# Side-chain choices in a minibinder for 5-formyltetrahydrofolate cyclo-ligase

The site on 5-formyltetrahydrofolate cyclo-ligase posed a problem of mixed chemistry: a helical face and its neighbouring loops placed small and branched nonpolar side chains among long, positively charged arginines. A 76-residue minibinder had to accommodate both. All structures and binding effects described here were computed rather than measured.

Target sequence: MSDLSAAPSDAKTALRAAALARRSALSQGDRSAAAAAIAARGLPVPLPDGAIVAGYAPIRGELDPLPLMHTLAAHGARLALPVVTRQGTPLVFRAWREGDALPRSALGIREPSSDAPEVTPDIVLVPLAAFDASGHRIGYGAGHYDCTLEYLRARGLVVAIGLAFAMQQIPAVPAAAHDVVLDYVLTEQGLLTFRSR

Starting binder sequence: SIEELLAGAGGALELYKDIKFVFDTYMENGGKVITKKEADEFLKEAAEEVEDFENEEVKKELKKLIKEMMDYVKSQ

This is the structural model for those sequences.
Amino acid sequence: MSDLSAAPSDAKTALRAAALARRSALSQGDRSAAAAAIAARGLPVPLPDGAIVAGYAPIRGELDPLPLMHTLAAHGARLALPVVTRQGTPLVFRAWREGDALPRSALGIREPSSDAPEVTPDIVLVPLAAFDASGHRIGYGAGHYDCTLEYLRARGLVVAIGLAFAMQQIPAVPAAAHDVVLDYVLTEQGLLTFRSR
Amino acid sequence: SIEELLAGAGGALELYKDIKFVFDTYMENGGKVITKKEADEFLKEAAEEVEDFENEEVKKELKKLIKEMMDYVKSQ
């Protein structure tokens, strides 16, 4: 407890690094089973015809969203993936289908081709390092998903669904009053709902 | 300093801070807070991520650091 009582930014760094280390210890079998279980459960909300679902290309042992994305596309969803244009700005989403090219960015992140059209997602699958029962999360820094969700929510309806292993839940994420709260987190153990409707 | 080198290479400084925290916590707590397995697997994942950096000096310095840390963890 006391080793995590540093200044708020240091506390977030400590919690993130610890959560990532715990996640790194998961076996490939557990990781694959979790992704399959999440895909079998599906989304906690109806999928409207032609809905745009933004996934992500997993890095650093993130929960692999592809099995879920594959299932959603089979049921009529249009898929998108994020592109980072500048640190600390909203992500741009570009249309993407399984089999499309995913060139690497300077950060090694696979992104859709610059020729793919920009789209506005209806549902955003959100990667994270840790989350809590209030729907706050710790990401990888830079704040891309916070400003992205703030931007999207100001302009329309969007559903933000964190994808995670259940073991990524922690007692409390240090959060400011204006930090973005997820609508849901979906893990291999089930669904958590955070926002009142 | 290494922090100055890393600050100019998108995401490298953040990775370094996470690596350092994991390793230092493992060392200082004798594997009771971050376990040997957790430290070892985290460092393996970090080594893979480092291969994706464009800056060769950044890549070289992080690879050297991670290798030294991994060797230590394995020796325990």
């Amino acid at each position: 407890m006391s080793d995590l009582s540093a200044a708020p930014s240091d506390a977030k760094t400590a919690l993130r690094a610890a959560a990532l280390a715990r996640r790194s210890a998961l076996s490939q079998g557990d990781r694959s089973a979790a992704a399959a279980a999440i895909a079998a459960r599906g989304l906690p909300v109806p999928l409207p015809d032609g809905a745009i679902v933004a996934g992500y290309a997993p890095i650093r042992g993130e929960l692999d969203p592809l099995p879920l994305m594959h299932t959603l596309a089979a049921h009529g969803a249009r898929l998108a993936l994020p592109v980072v244009t500048r640190q600390g700005t909203p992500l741009v989403f570009r249309a993407w289908r399984e089999g499309d090219a995913l060139p690497r960015s300077a950060l090694g992140i696979r992104e859709p081709s610059s020729d793919a059209p920009e789209v506005t997602p209806d549902i955003v699958l959100v990667p994270l390092a840790a989350f809590d029962a209030s729907g706050h999360r710790i990401g990888y820094g830079a704040g891309h998903y916070d400003c992205t969700l703030e931007y999207l929510r100001a302009r329309g309806l969007v559903v933000a669904i964190g994808l995670a292993f259940a073991m990524q839940q922690i007692p409390a994420v240090p959060a400011a009053a204006h930090d973005v709260v997820l609508d849901y987190v979906l893990t291999e153990q089930g669904l958590l709902t955070f926002r009142s409707r | 300093s290494i922090e100055e080198l890393l600050a100019g290479a998108g995401g490298a400084l953040e990775l370094y801070k996470d690596i350092k925290f994991v390793f230092d916590t493992y060392m200082e707590n004798g594997g009771k807070v971050i376990t040997k397995k957790e430290a070892d697997e985290f460092l393996k994942e970090a080594a893979e991520e480092v291969e994706d950096f464009e800056n060769e000096e950044v890549k070289k310095e992080l690879k050297k650091l991670i290798k030294e840390m991994m060797d230590y963890v394995k020796s325990q």

Each trial compared a variant with the reference, meaning the best-ranked design up to that point. All mutations were in the binder.

## 1. E41A

Binder E41, in helix 3, lay against target S24 and A25. Replacing it with alanine improved predicted binding, and E41A was carried forward. A41 touched the same residues. A methyl group was probably sufficient for this small patch, and avoided the cost of partly desolvating a carboxylate that had no salt-bridge partner on the target.

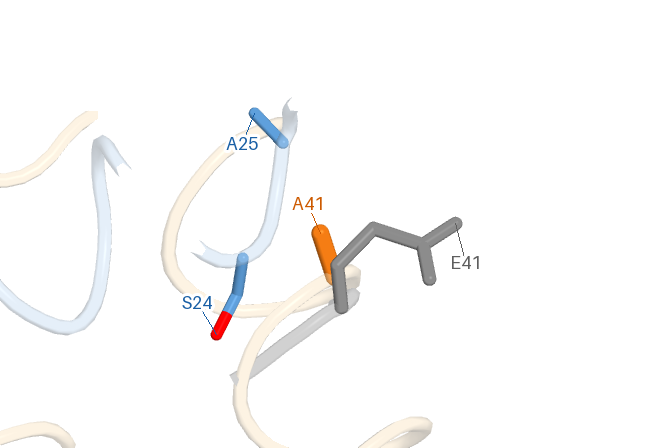
E41A beside target S24 and A25, with the old side chain in gray, the new one in orange and target residues in blue. These views use one predicted model apiece and draw its polar contacts as dashes; some don't hold up in repeat predictions, and the text doesn't count them.

## 2. D18K

In helix 2, binder D18 formed salt bridges with target R16 and R60 and also rested against R60. Lysine was predicted to be severely damaging and was not kept. The variant could not be placed reliably on the target, so its contacts were unknown. Repulsion between lysine and the arginines was the likely cause.

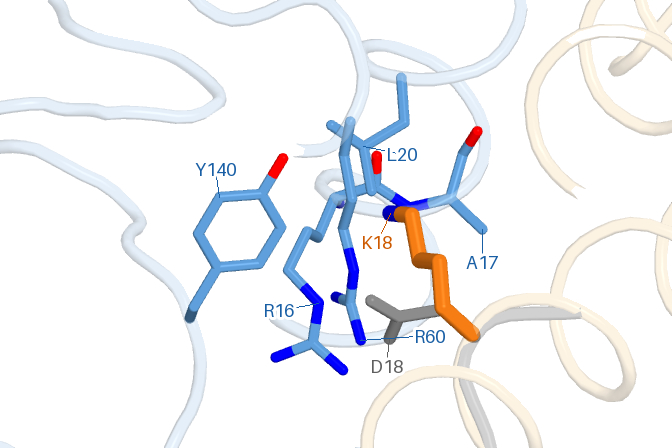
D18K laid onto the reference pose, near target R16, A17, L20, R60 and Y140.

## 3. A9N

Binder A9 sat in a loop and had no consistent contact with the target. The asparagine variant outperformed the reference in silico and replaced it. N9 had no steady partner either, but binder E14 gained a salt bridge to target R16 and packing against R16 and Y140, while binder I34 left target A18. The benefit may have been indirect, through the conformation of the loop.

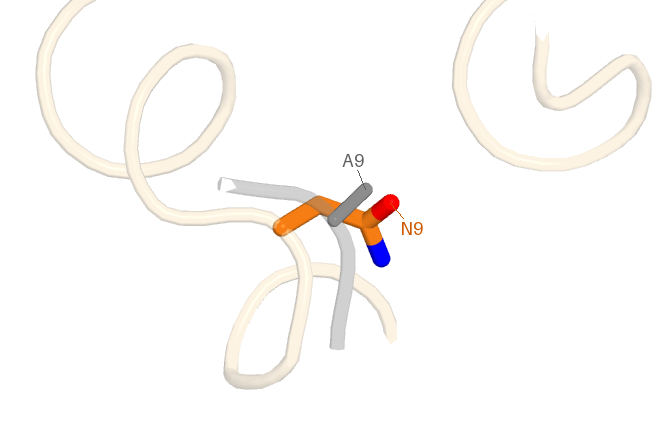
A9N, with the old binder laid onto the new pose and no target residue close enough to draw.

## 4. G10L

Binder G10, at the beginning of helix 2, made no lasting target contact. With leucine there, the binder was predicted to bind much more tightly, and G10L joined the reference.

In a shifted pose, L10 nestled against target Q87, L107 and I109, and the backbones of binder L10 and G11 hydrogen-bonded to that of L107. Binder L15 reached target R60, binder D18 traded target A17 for L20, and binder E14 lost target R16. Leucine plausibly anchored the helix on the nonpolar part of the target loop, helping the backbones to pair.

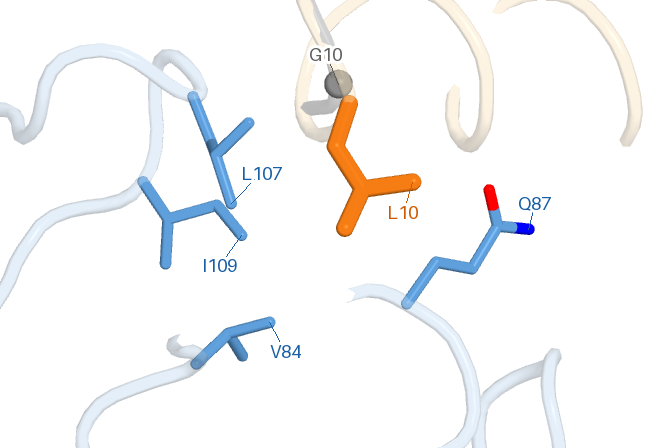
G10L with target V84, Q87, L107 and I109, the old binder laid onto the new pose.

## 5. N9F

Binder N9 now grazed target L107 and G108. Phenylalanine sharply reduced predicted binding, so asparagine stayed. F9 found no stable contact, neighbouring L10 lost its hydrogen bond to target L107 and its packing against I109, and binder A41 lost target A25. Since asparagine had also outranked alanine, a compact polar residue may best have supported the loop leading into helix 2.

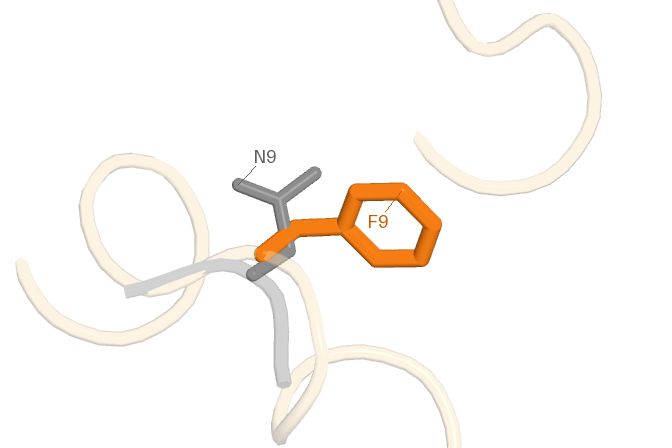
N9F, with the old binder overlaid on the new pose and no target residue within drawing range.

## 6. V22I

Binder V22, in helix 2, rested on target A17. Isoleucine was expected to hurt binding greatly, and valine was retained. I22 touched target A17 and A21, and binder E14 and F21 gained contacts on the same target helix. However, binder L10 and G11 lost their hydrogen bonds to target L107, and L10 lost target I109. The extra bulk may have favored contact with the target helix at the expense of the loop.

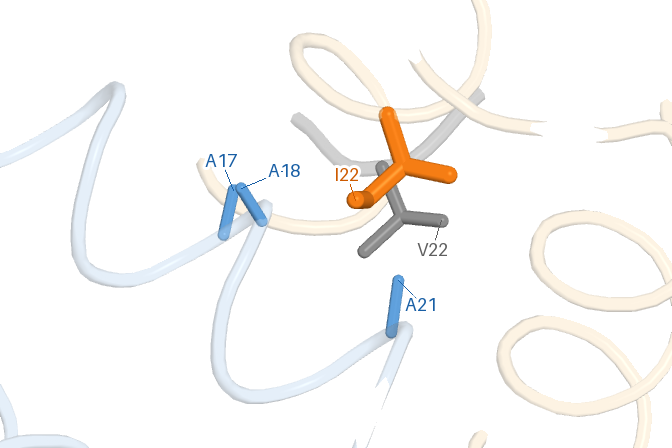
V22I with target A17, A18 and A21.

## 7. D18Y

Binder D18 paired with target R16 and R60 and lay against L20. Predicted binding was essentially unchanged with tyrosine, and the reference stood. Y18 packed against target L20 and R60 in a shifted pose. Binder L10 and G11 gave up their hydrogen bonds to target L107, and L10 left I109, but both engaged target A106, while binder F21 reached target R16. These new contacts may have offset the losses, including the salt bridges.

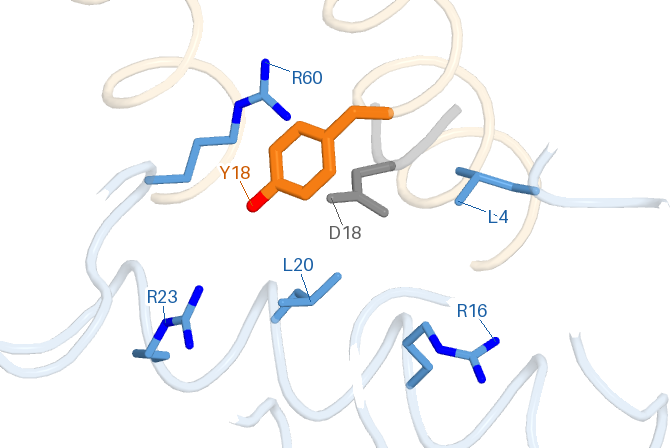
D18Y among target L4, R16, L20, R23 and R60.

## 8. F42L

From helix 3, binder F42 spanned target L20, A21, S24 and R60. The leucine variant underperformed in silico by a wide margin and was set aside. L42 reached only L20 and A21, and the pose moved. Binder F21 and V22 gained contacts on the target helix, but the hydrogen bonds to target L107 and the contact with I109 disappeared. Leucine apparently lacked the breadth to replace the ring.

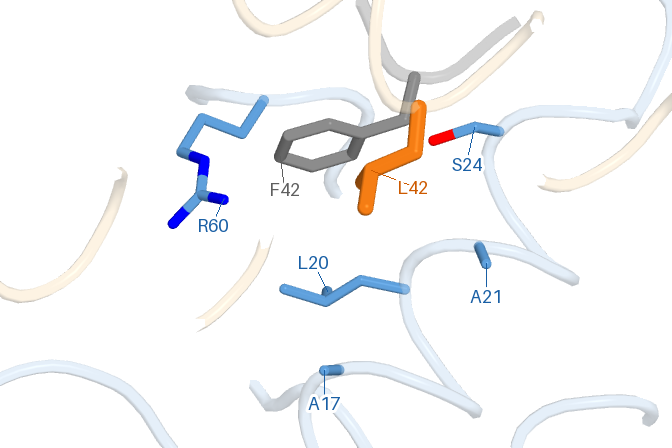
F42L with target A17, L20, A21, S24 and R60.

## 9. L15Q

Binder L15, in helix 2, leaned on target R60. The glutamine variant was predicted to bind more weakly, so leucine remained. Q15 still touched R60, but the pose shifted, again losing the hydrogen bonds to target L107 and the contact with I109. New contacts with target A14, A21 and the R60 backbone did not compensate. A nonpolar side chain against the arginine's hydrocarbon stem may have positioned helix 2 better.

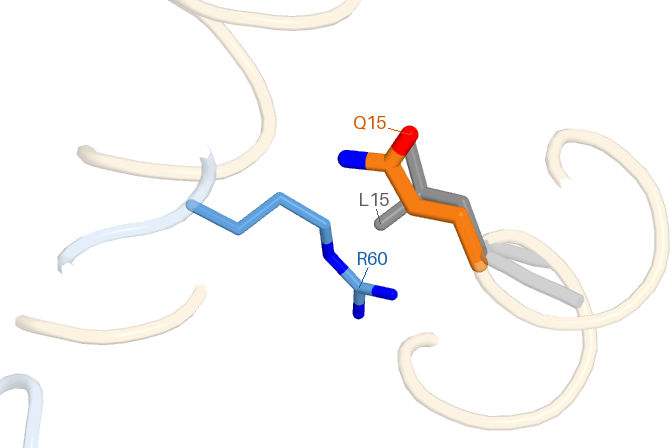
L15Q beside target R60, the old binder laid onto the new pose.

## 10. F53R

Binder F53, a loop residue, lay against target R104. Arginine reduced predicted binding and was not adopted. R53 brought its positive charge close to R104, while binder L10 lost target I109 and binder F42 lost target R60. Exchanging a packing contact for like-charge repulsion probably accounted for the decline.

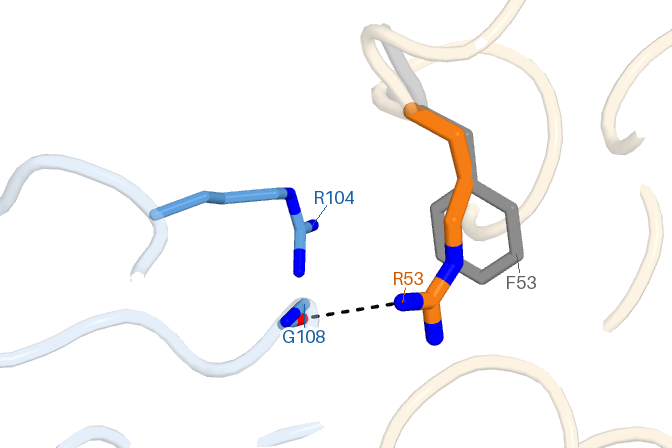
F53R with target R104 and G108.

## 11. E54P

The next binder residue, E54, also touched target R104. Proline was predicted to be damaging, and the reference kept glutamate. P54 had no persistent target contact, and the contacts of binder L10 with target I109 and binder F42 with target R60 were lost. The cause could have been lost packing, the removal of negative charge near an arginine, or proline's constraint on the loop backbone.

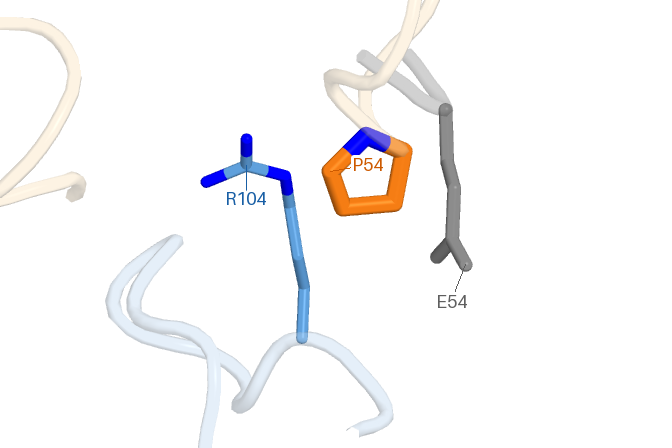
E54P beside target R104.

## 12. E38F

Binder E38, in helix 3, packed against target A21 and R22. Predicted binding fell steeply with phenylalanine, which was not carried forward. No trustworthy pose emerged, so contacts could not explain the result. One possibility was that a rigid, bulky ring did not fit against this part of the target helix.

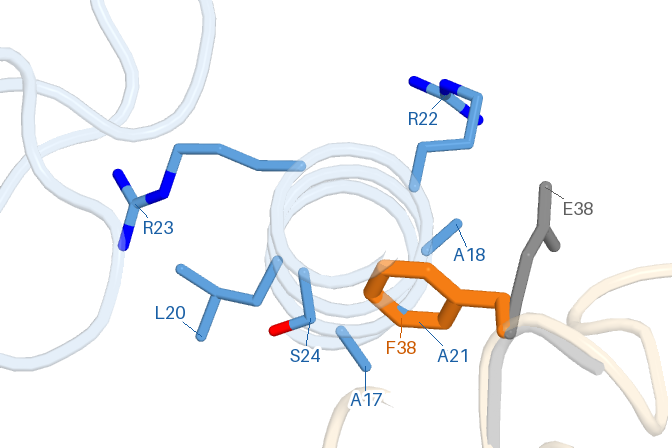
E38F laid onto the reference pose, with target A17, A18 and L20 through S24.

## 13. F21E

Binder F21, in helix 2, contacted only target T13. Glutamate was predicted to be advantageous, and the variant became the reference. E21 kept the T13 contact and added a salt bridge to target R16. Binder D18 also gained packing against target R60, and binder T25 against target A17. The carboxylate likely suited this position because it could pair with a nearby positive charge that the ring had left unused.

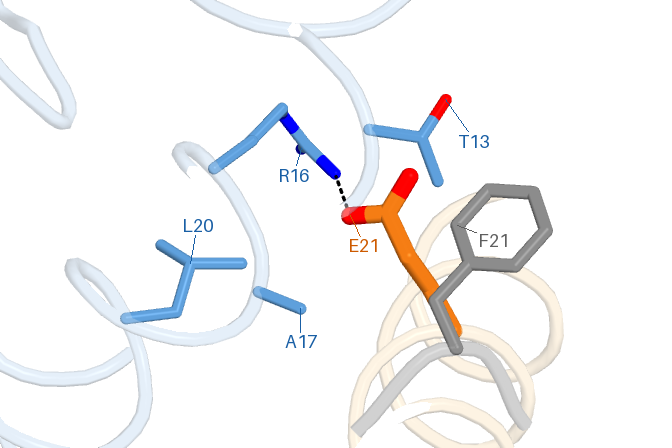
F21E with target T13, R16, A17 and L20.

## 14. D18T

Binder D18 still bridged target R16 and R60 and packed against L20 and R60. Threonine was predicted to be tolerated, with no clear gain, so aspartate stayed. T18 only brushed L20 and R60, and binder F42 lost target R60. Together with the tyrosine and lysine results, this suggested that avoiding positive charge at position 18 mattered more than keeping its salt bridges.

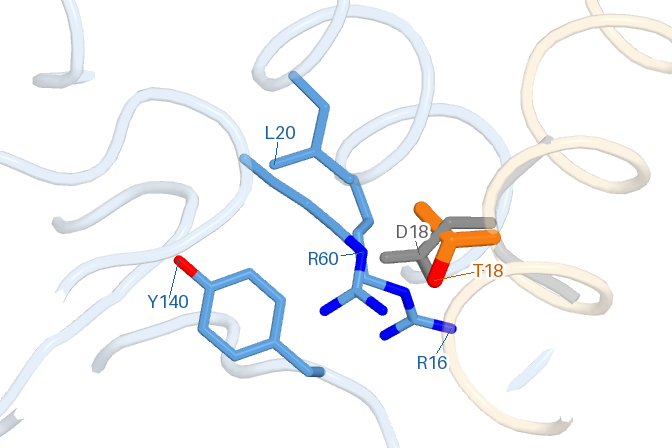
D18T with target R16, L20, R60 and Y140.

## 15. G8Y

Binder G8, in the loop before helix 2, made glancing contact with target A106 and L107. Tyrosine left predicted binding about the same, and glycine was retained. Y8 merely skimmed A106. The ring presumably stayed largely outside the interface, where it added little and disturbed little.

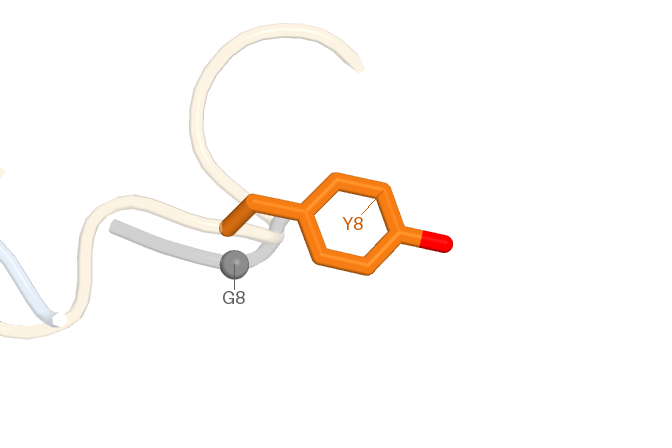
G8Y, with no target residue near enough to draw.

## 16. E38M

Binder E38 lay across target A21 and R22. The methionine variant performed on a par with the reference in silico and did not replace it. M38 preserved the same contacts. Given the phenylalanine result, this position seemed to depend on a flexible, slender side chain more than on negative charge.

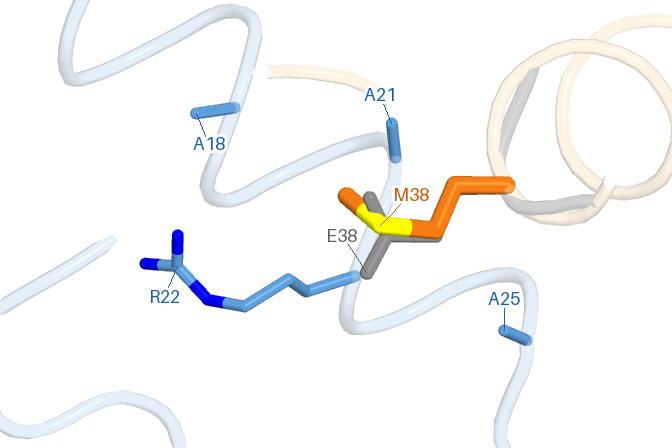
E38M with target A18, A21, R22 and A25.

## 17. F42Q

Binder F42 remained in contact with target L20, A21, S24 and R60. Glutamine was expected to hurt binding severely and was rejected. Q42 kept A21 and S24 but lost L20 and R60. Packing of binder L10 against target L107 and binder D18 against target R60 also vanished, as did the backbone hydrogen bond from binder D52 to target R104. As neither leucine nor glutamine substituted well, the broad aromatic surface was probably the important feature.

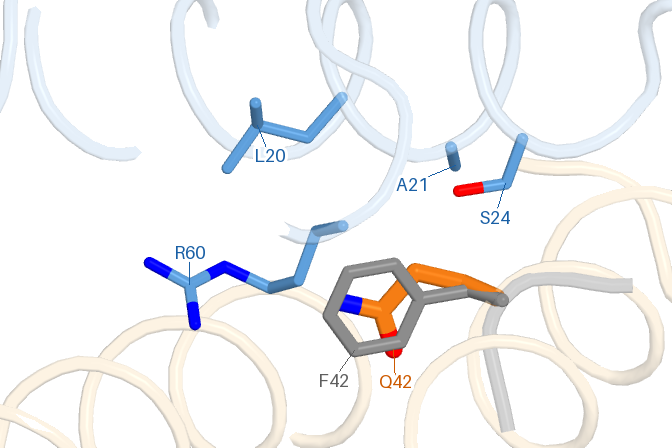
F42Q with target L20, A21, S24 and R60.

## The best-ranked design

The best design overall was A9N/G10L/F21E/E41A, the reference from trial 13 onward. It far outperformed the starting binder in silico, and its interface was predicted with confidence.

Final binder sequence: SIEELLAGNLGALELYKDIKEVFDTYMENGGKVITKKEADAFLKEAAEEVEDFENEEVKKELKKLIKEMMDYVKSQ

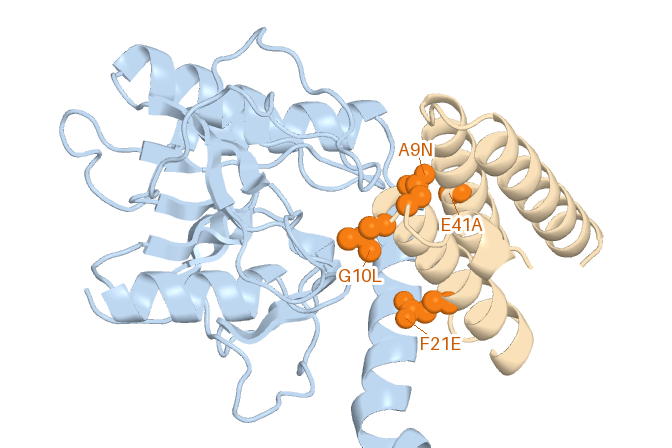
The whole final complex, with the target in pale blue, the binder in pale orange and side chains that differ from the start as orange spheres.

## What the predictions favored

On binder helix 2, the predictions favored leucine at position 10 against target Q87, L107 and I109, with backbone hydrogen bonds from binder L10 and G11 to target L107. Many lower-ranked variants lost part of this arrangement, even when the mutation lay far away in sequence. Also favored were polar N9 in the preceding loop, nonpolar L15 against target R60, compact V22 against target A17, and acidic E21 beside target R16.

On binder helix 3, they favored aromatic F42 across target L20, A21, S24 and R60, a small residue at 41, and a flexible glutamate or methionine at 38. Binder E45 formed a salt bridge with target R31, binder E49 with target R60, and binder D52 with target R104 and R110, although no trial tested these acids. In the following loop, binder F53 and E54 packed against target R104.

The changes to avoid, according to the predictions, were positive charge at binder positions 18 and 53, phenylalanine at 9 or 38, glutamine at 15, extra bulk at 22, proline at 54, and loss of the ring at 42.